# Substitutions in a minibinder against a Streptomyces MarR regulator

The target was a MarR family winged helix-turn-helix transcriptional regulator from Streptomyces.

Target sequence: MADLPECPSMSADGLLPTELRAWMVLLAATGAVEQQVRAVVKERLDVSHDEFLVLCLLAEVPEGLRMTRIAEHLGRPKTRLTYQIACLQHAGLVTRKSVCGDKRGVEVALTDKARRLLTEVSEPLSETVVQALGRIMGPTQREAMRALLPDVAEPSDAE

Starting minibinder: SEELLKLFLQNPKDESEDIEEFKEDFKEAFKYFLIQRLGDGMSEEEIDELFMKNADKIEEFFEENGEEFDDEFLNKLAEFLEKLFFQ

A model of the two together, with the target as the first chain:
């Protein structure tokens, strides 16, 4: 869109305030990282980026999560998530656990195969992210971006 | 593919209390499944038309097989849908 999102910001009289320009830089950085991560997870795990995000979420919750909770965490429509879970289950990366007698106690969790694969890919992914960010942002900008993200020690809403 | 469909159908079954609720959830879920599996060759509108063209057969399947809402029902449904849309 040459007119509307085109960055006359690249000019002093730009249409775009500084905050929007900063947001645009952040979007470009996340997009570049995502493209690189997508390539690595496809090559090493044979999953889509969206499927990888499901695996990452489940890695944080060893006991598993219900489909509704996964959909809420990822902001993903349940019908799309259902298909992705079926694909992951077919690939042997997740499993379903039902709780007999529970109202709808089916939870999705990582298999041992998925845990091993995620462990194996961790270093290549870390290197990928660092290199991708380094091509777009200098150290000061990367530090500013990290300040925008929740701290690892920051309390979650779920407590 | 029939295996993937069986796995896919387990989720709406697990979320449904009875076969009537499942039938409603199934329709939207399965249209999505068709889009994912057939979307290279067919538009969403063509897939909707394909689904609607077979709606009577699908309804008949539920009438003939809906006495027990269990895993055997799901296996039969997956086999039926595979033959109807992917064979």
């Amino acid at each position: 869109m040459a007119d509307l999102p085109e960055c006359p910001s690249m000019s002093a009289d730009g249409l775009l305030p500084t905050e929007l320009r900063a947001w645009m830089v952040l979007l470009a950085a996340t997009g570049a990282v995502e493209q690189q991560v997508r390539a690595v997870v496809k090559e090493r795990l044979d999953v889509s980026h969206d499927e990888f995000l499901v695996l990452c979420l489940l890695a944080e919750v060893p006991e598993g999560l219900r489909m509704t909770r996964i959909a809420e965490h990822l902001g993903r429509p349940k019908t799309r998530l259902t298909y992705q879970i079926a694909c992951l289950q077919h690939a042997g990366l997740v499993t379903r656990k039902s709780v007999c007698g529970d109202k709808r106690g089916v939870e999705v969790a990582l298999t041992d195969k998925a845990r091993r694969l995620l462990t194996e890919v961790s270093e290549p992914l870390s290197e990928t992210v660092v290199q991708a960010l380094g091509r777009i942002m200098g150290p000061t900008q990367r530090e500013a971006m990290r300040a925008l993200l929740p701290d690892v020690a920051e309390p979650s809403d779920a407590e | 593919s029939e295996e993937l469909l069986k796995l896919f159908l387990q989720n709406p079954k697990d979320e449904s209390e009875d076969i009537e609720e499942f039938k409603e959830d199934f329709k939207e879920a399965f249209k999505y499944f068709l889009i994912q599996r057939l979307g290279d060759g067919m538009s969403e509108e063509e897939i909707d038309e394909l689904f609607m063209k077979n709606a009577d057969k699908i309804e008949e399947f539920f009438e003939e097989n809906g006495e027990e809402f269990d895993d055997e029902f799901l296996n039969k449904l997956a086999e039926f849908l595979e033959k109807l849309f992917f064979q």

All structures and binding outcomes here were computed, and none was checked by experiment.

## Trial 1: D25→L

D25→L was predicted to weaken binding greatly. The aspartate, in the binder's second helix, had no stable contact with the target, yet the leucine variant could not be placed reliably. The contacts did not explain this, and the starting design remained the current lead.

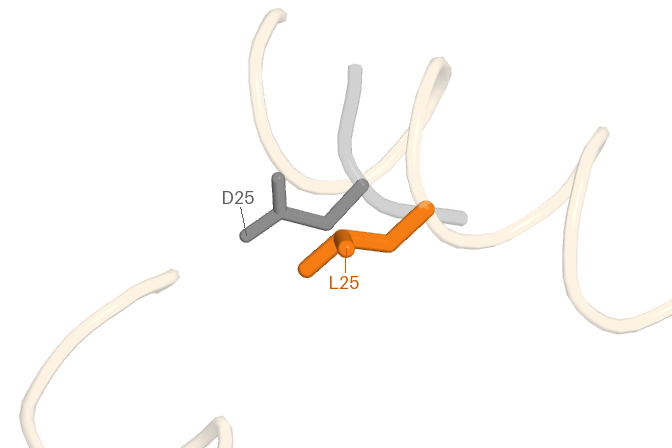
D25→L overlaid on the earlier pose, with the old side chain gray and the new one orange; target residues, blue in close-ups, are too distant to appear. The close-ups each come from a single predicted structure, whose polar contacts are dashed; only those that persist from model to model count as bonds in the text.

## Trial 2: F8→G

Predicted binding fell sharply with F8→G, which was dropped. In the binder's first helix, the phenylalanine had rested against target T82 and Y83; with glycine, no dependable pose emerged. Glycine removes the entire side chain and favors helices poorly, so both packing and helix stability may have suffered.

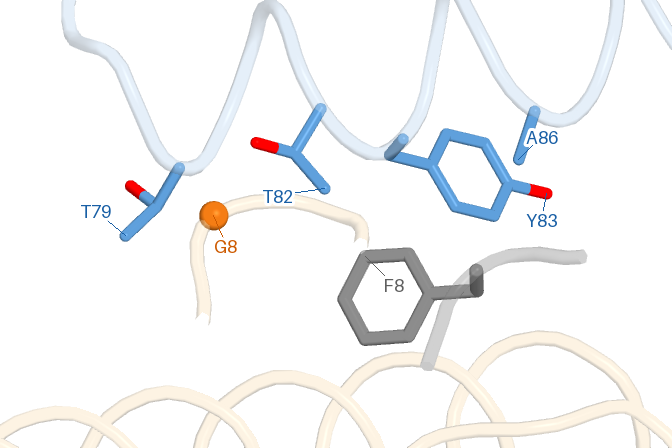
F8→G overlaid on the earlier pose, beside target T79, T82, Y83 and A86.

## Trial 3: S16→T, D25→L and N54→I

Together, S16→T, D25→L and N54→I were predicted to weaken binding severely, and none was kept. These binder positions, in a loop, helix 2 and helix 3 respectively, had no lasting target contacts to explain why the pose became uncertain. D25→L had caused a large setback alone, so the other two could not be judged.

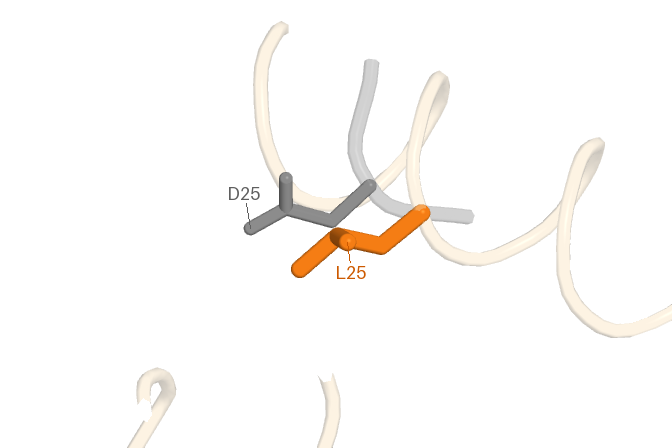
D25→L overlaid on the earlier pose, with no target residue near enough to draw.

## Trial 4: L7→M

L7→M brought a large predicted weakening and was discarded. From helix 1, the leucine had lain against target A86, Q89 and H90, whereas the methionine variant had no reliable placement. Both side chains are hydrophobic, which suggested that leucine's branched shape mattered too.

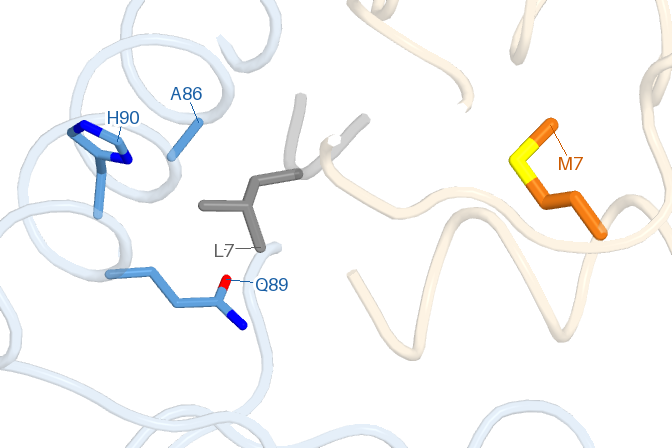
L7→M overlaid on the earlier pose, near target A86, Q89 and H90.

## Trial 5: E17→K

Reversing a binder loop charge with E17→K was predicted to weaken binding substantially, so the current lead stood. The glutamate had no persistent target contact, and the variant's pose was uncertain. Repulsion from the target's nearby R104 was conceivable, but no contact demonstrated it.

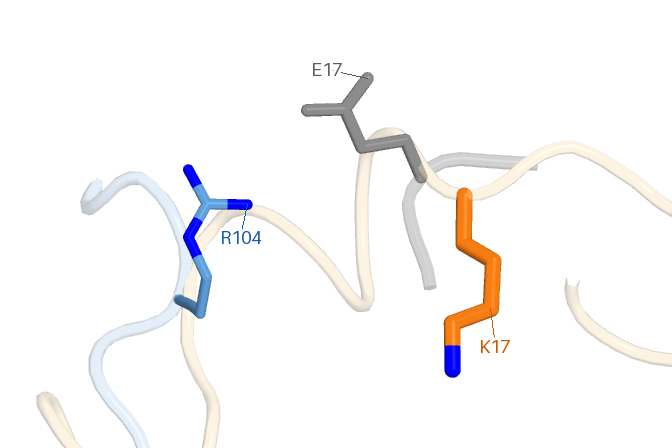
E17→K overlaid on the earlier pose, with target R104.

## Trial 6: E3→A, Q10→M and E15→D

The helix 1 substitutions E3→A, Q10→M and E15→D weakened predicted binding and were set aside. Previously, E3 had touched target H90, Q10 had hydrogen-bonded to target R96, and E15 had formed a salt bridge with target K78. No trustworthy pose remained. Methionine lacks glutamine's amide and aspartate has less reach than glutamate, but no single cause was isolated.

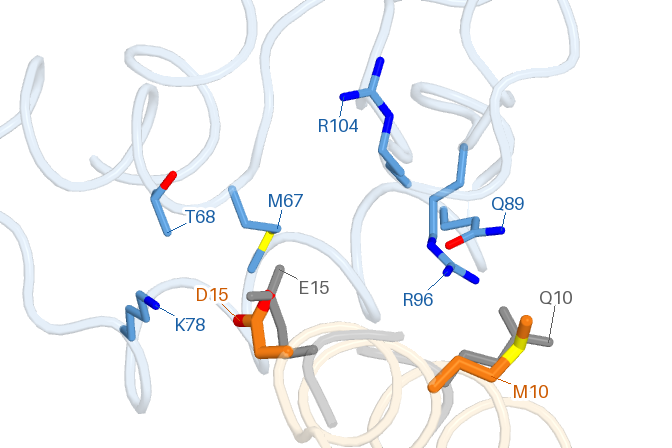
E15→D and Q10→M among target residues including M67, K78, Q89 and R96.

## Trial 7: Q10→A, D14→S and E15→Q

Binding was predicted to be much weaker with Q10→A, D14→S and E15→Q, and the current lead was unchanged. Binder Q10 and D14 had engaged target R96 through a hydrogen bond and a salt bridge, with D14 also touching target V106. Binder E15 had paired with target K78. Removing an amide and two negative charges from this basic patch plausibly explained why the variant found no convincing pose.

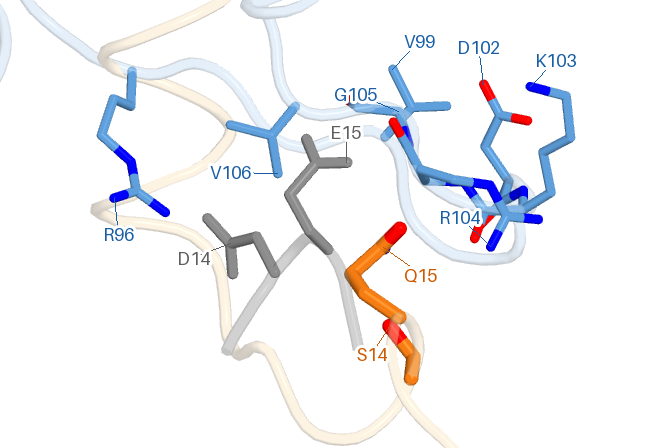
E15→Q and D14→S overlaid on the earlier pose, with target residues including R96, K103, R104 and V106.

## Trial 8: L7→I, N11→A and R37→Q

Combining L7→I, N11→A and R37→Q weakened predicted binding markedly, and all were dropped. Besides altering the leucine beside target A86, Q89 and H90, the trial replaced binder N11, which had touched target T82 and hydrogen-bonded to R96. It also replaced R37, which had leaned on target Y83 from helix 2. With the new pose unreliable, blame could not be divided.

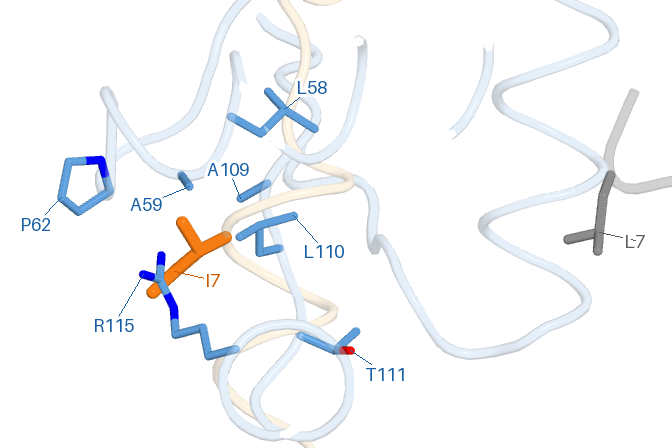
L7→I overlaid on the earlier pose, with target residues including L58, A59, P62 and L110.

## Trial 9: Y32→A

A steep drop in predicted binding followed Y32→A, so the tyrosine stayed. From helix 2 it had spanned target T79, R80 and Y83. The alanine variant lacked a well-defined pose, probably because a methyl group cannot cover the surface that an aromatic ring does.

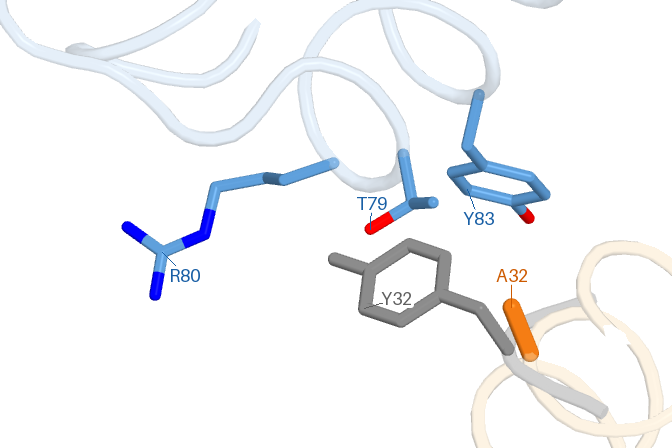
Y32→A overlaid on the earlier pose, facing target T79, R80 and Y83.

## Trial 10: F33→L

F33→L was predicted to weaken binding considerably and was not retained. The helix 2 phenylalanine had sat against target Y83, while leucine left the binder's placement in doubt. Leucine preserves hydrophobicity, so the flat ring's size or shape seemed important.

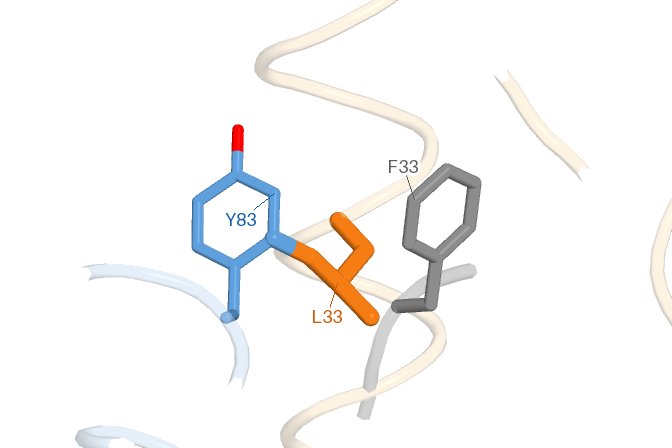
F33→L next to target Y83.

## Trial 11: L7→S

With L7→S, predicted binding became far weaker, and the current lead held. Small, polar serine presumably could not fill leucine's place against target A86, Q89 and H90, and no credible pose was found. Together with the methionine result, this suggested a need for both bulk and the right shape.

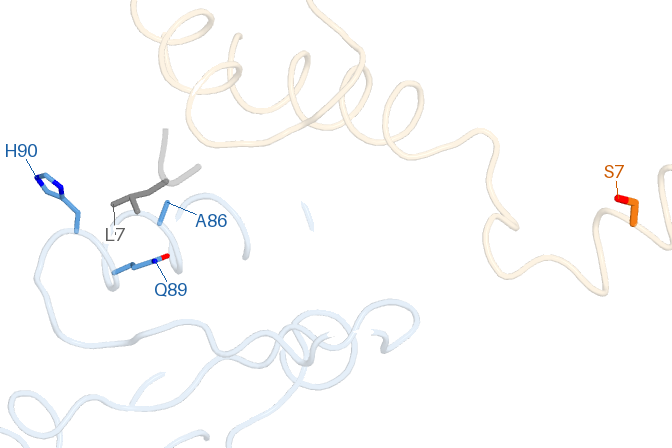
L7→S overlaid on the earlier pose, near target A86, Q89 and H90.

## Trial 12: Q36→M

Q36→M weakened predicted binding sharply and was discarded. The helix 2 glutamine had contacted target Y83, but the methionine variant could not be positioned with confidence. Methionine often sits well against aromatic rings, so the contacts offered no clear explanation.

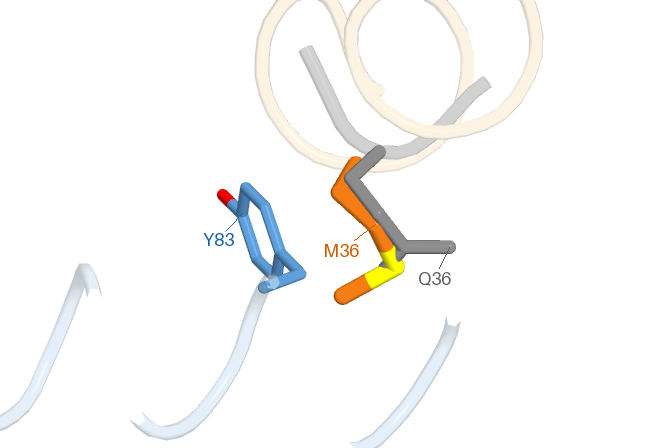
Q36→M overlaid on the earlier pose, beside target Y83.

## Trial 13: E3→R, F8→I and E15→D

E3→R, F8→I and E15→D were together predicted to weaken binding greatly, leaving the starting design as the current lead. They reversed a charge beside target H90, removed the ring against target T82 and Y83, and shortened the acid paired with target K78. Any of these might have made the pose uncertain.

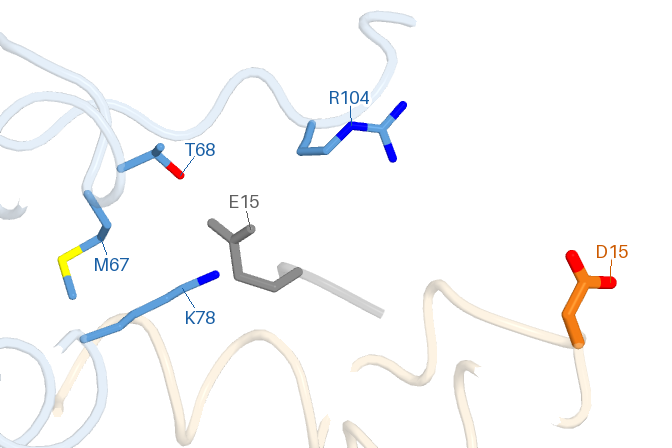
E15→D overlaid on the earlier pose, with target M67, T68, K78 and R104.

## Trial 14: N11→V, Q36→G and R37→E

N11→V, Q36→G and R37→E were predicted to strengthen binding greatly, and this variant became the current lead. Binder V11 gave up asparagine's hydrogen bond to target R96 but nestled against M67, T82 and R96. Binder G36 only grazed target Y83, while E37 kept arginine's contact with that tyrosine and added a hydrogen bond.

Elsewhere, binder E28 and A29 reached target T79, A29 also met T82, and binder Y32 lost its contact with Y83. Valine may have suited a partly nonpolar pocket, while glycine may have made room for glutamate to approach the tyrosine's hydroxyl. None was tested alone, so the credit belonged to the set.

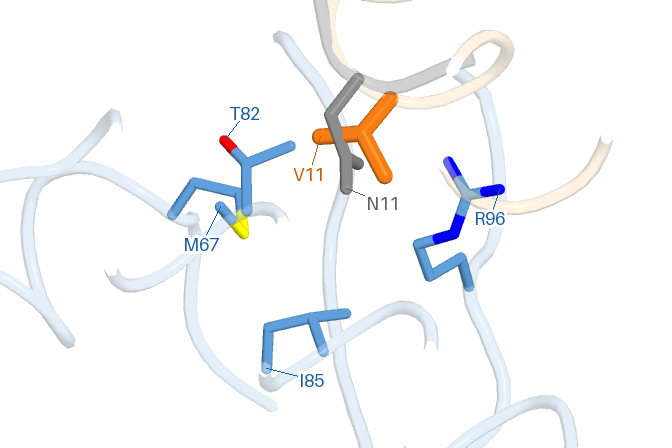
N11→V among target M67, T82, I85 and R96.

## Trial 15: L4→E, Y32→M and F33→Y

Against the current lead, L4→E, Y32→M and F33→Y produced a large predicted weakening and were dropped. In helix 1, L4 had covered target A86, C87 and H90, a largely nonpolar patch that seemed ill suited to a charge. Binder Y32 had contacted target T79 and R80, and F33 had met target Y83. With all three changed, no reliable pose survived to show which mattered most.

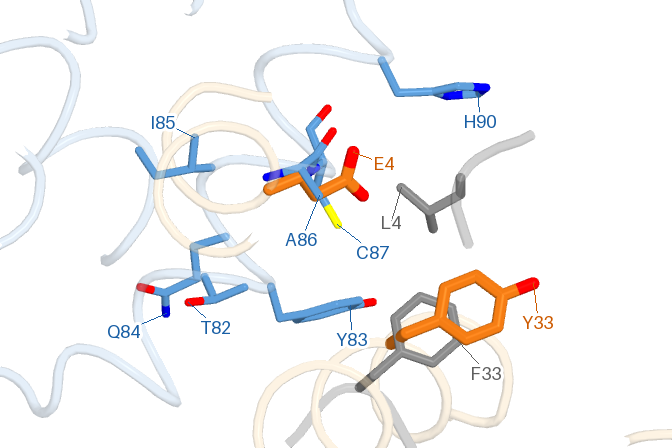
F33→Y and L4→E overlaid on the earlier pose, with target residues including Y83, A86, C87 and H90.

## Trial 16: Q10→H, E17→N and E37→K

Predicted binding weakened greatly with Q10→H, E17→N and E37→K, so the current lead was retained. Binder H10 only brushed target R96, as Q10 had in the current lead. Binder N17 exchanged a faint contact with target K103 for a hydrogen bond to R104. Binder K37, however, lost glutamate's hydrogen bond and close fit with target Y83. That loss was the likeliest cause, although it was not isolated.

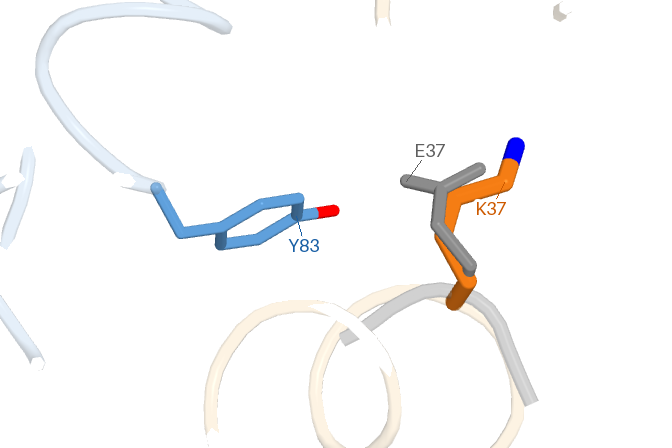
E37→K beside target Y83.

## Trial 17: P12→L

P12→L was predicted to strengthen binding and was carried into the current lead. Like the proline, this helix 1 leucine made only glancing contact with target T82. The differences lay elsewhere: binder V11 reached target A86, D25 settled against target T79, and E28 hydrogen-bonded to T79, while A29 lost contact with T82. Replacing proline may have relaxed the helix and let neighboring residues seat better.

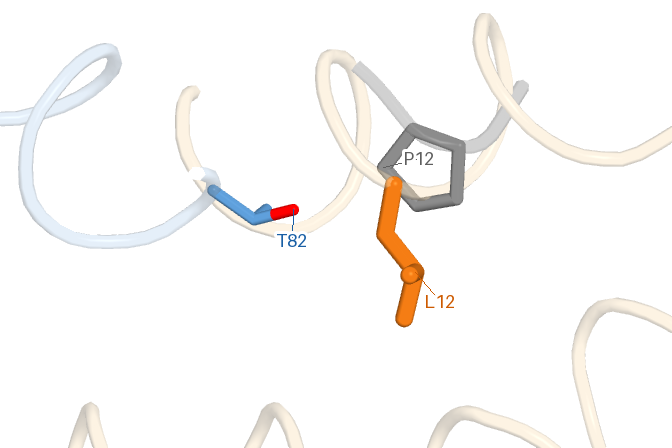
P12→L near target T82.

## Trial 18: L12→E, A29→S and Y32→Q

L12→E, A29→S and Y32→Q were predicted to weaken binding substantially and were not kept. The binder adopted a different pose, in which E12 lacked even leucine's slight contact with target T82. Binder S29 hydrogen-bonded to target Y83, whereas alanine had rested on T79, and Q32 held none of tyrosine's contacts with target T79 and R80. Losing the packing around T79 may have let the binder shift.

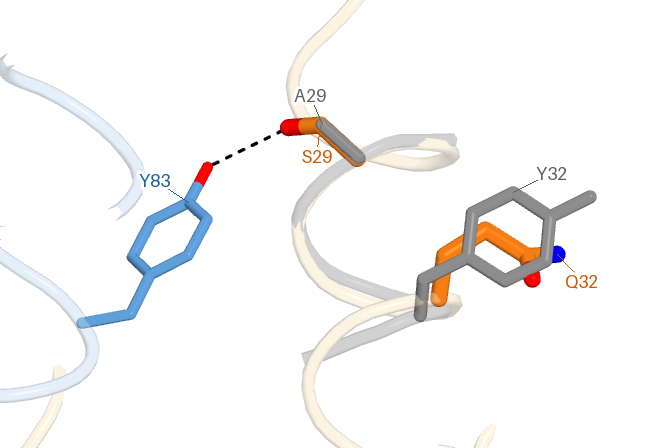
Y32→Q and A29→S near target Y83, with the old binder overlaid on the new pose.

## What the predictions favor against this target

The best design carried N11→V, P12→L, Q36→G and R37→E. It had a confidently modelled interface and was predicted to bind far more strongly than the starting design.

Final minibinder: SEELLKLFLQVLKDESEDIEEFKEDFKEAFKYFLIGELGDGMSEEEIDELFMKNADKIEEFFEENGEEFDDEFLNKLAEFLEKLFFQ

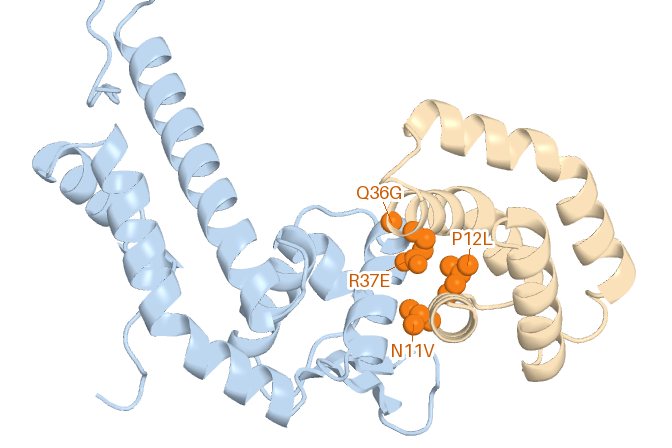
The final complex, with the target pale blue, the binder pale orange and side chains that differ from the start as orange spheres.

The predictions favored well-fitted nonpolar side chains along the target helix running from T79 to H90. Binder L4 and L7 lay around target H90, F8 and F33 met target Y83, and Y32 covered target T79 and R80. Single substitutions supported keeping L7, F8, Y32 and F33, and even the conservative L7→M and F33→L fared badly. Binder V11, between target M67, T82, A86 and R96, was supported only in combination with G36 and E37. Leucine was preferred to proline at binder position 12.

Around this core, the predictions favored acids: binder D14 and E15 paired with target R96 and K78, while E28 and E37 hydrogen-bonded to target T79 and Y83. Binder K13 remained close to the like charge of target K103, an untested possible liability.

The changes to avoid, on these predictions, were shrinking the aromatic anchors, removing the salt-bridging acids and placing lysine at binder position 17 or 37, though some of that evidence came from combined substitutions. Positions without stable contacts were not automatically free to change, as D25→L showed.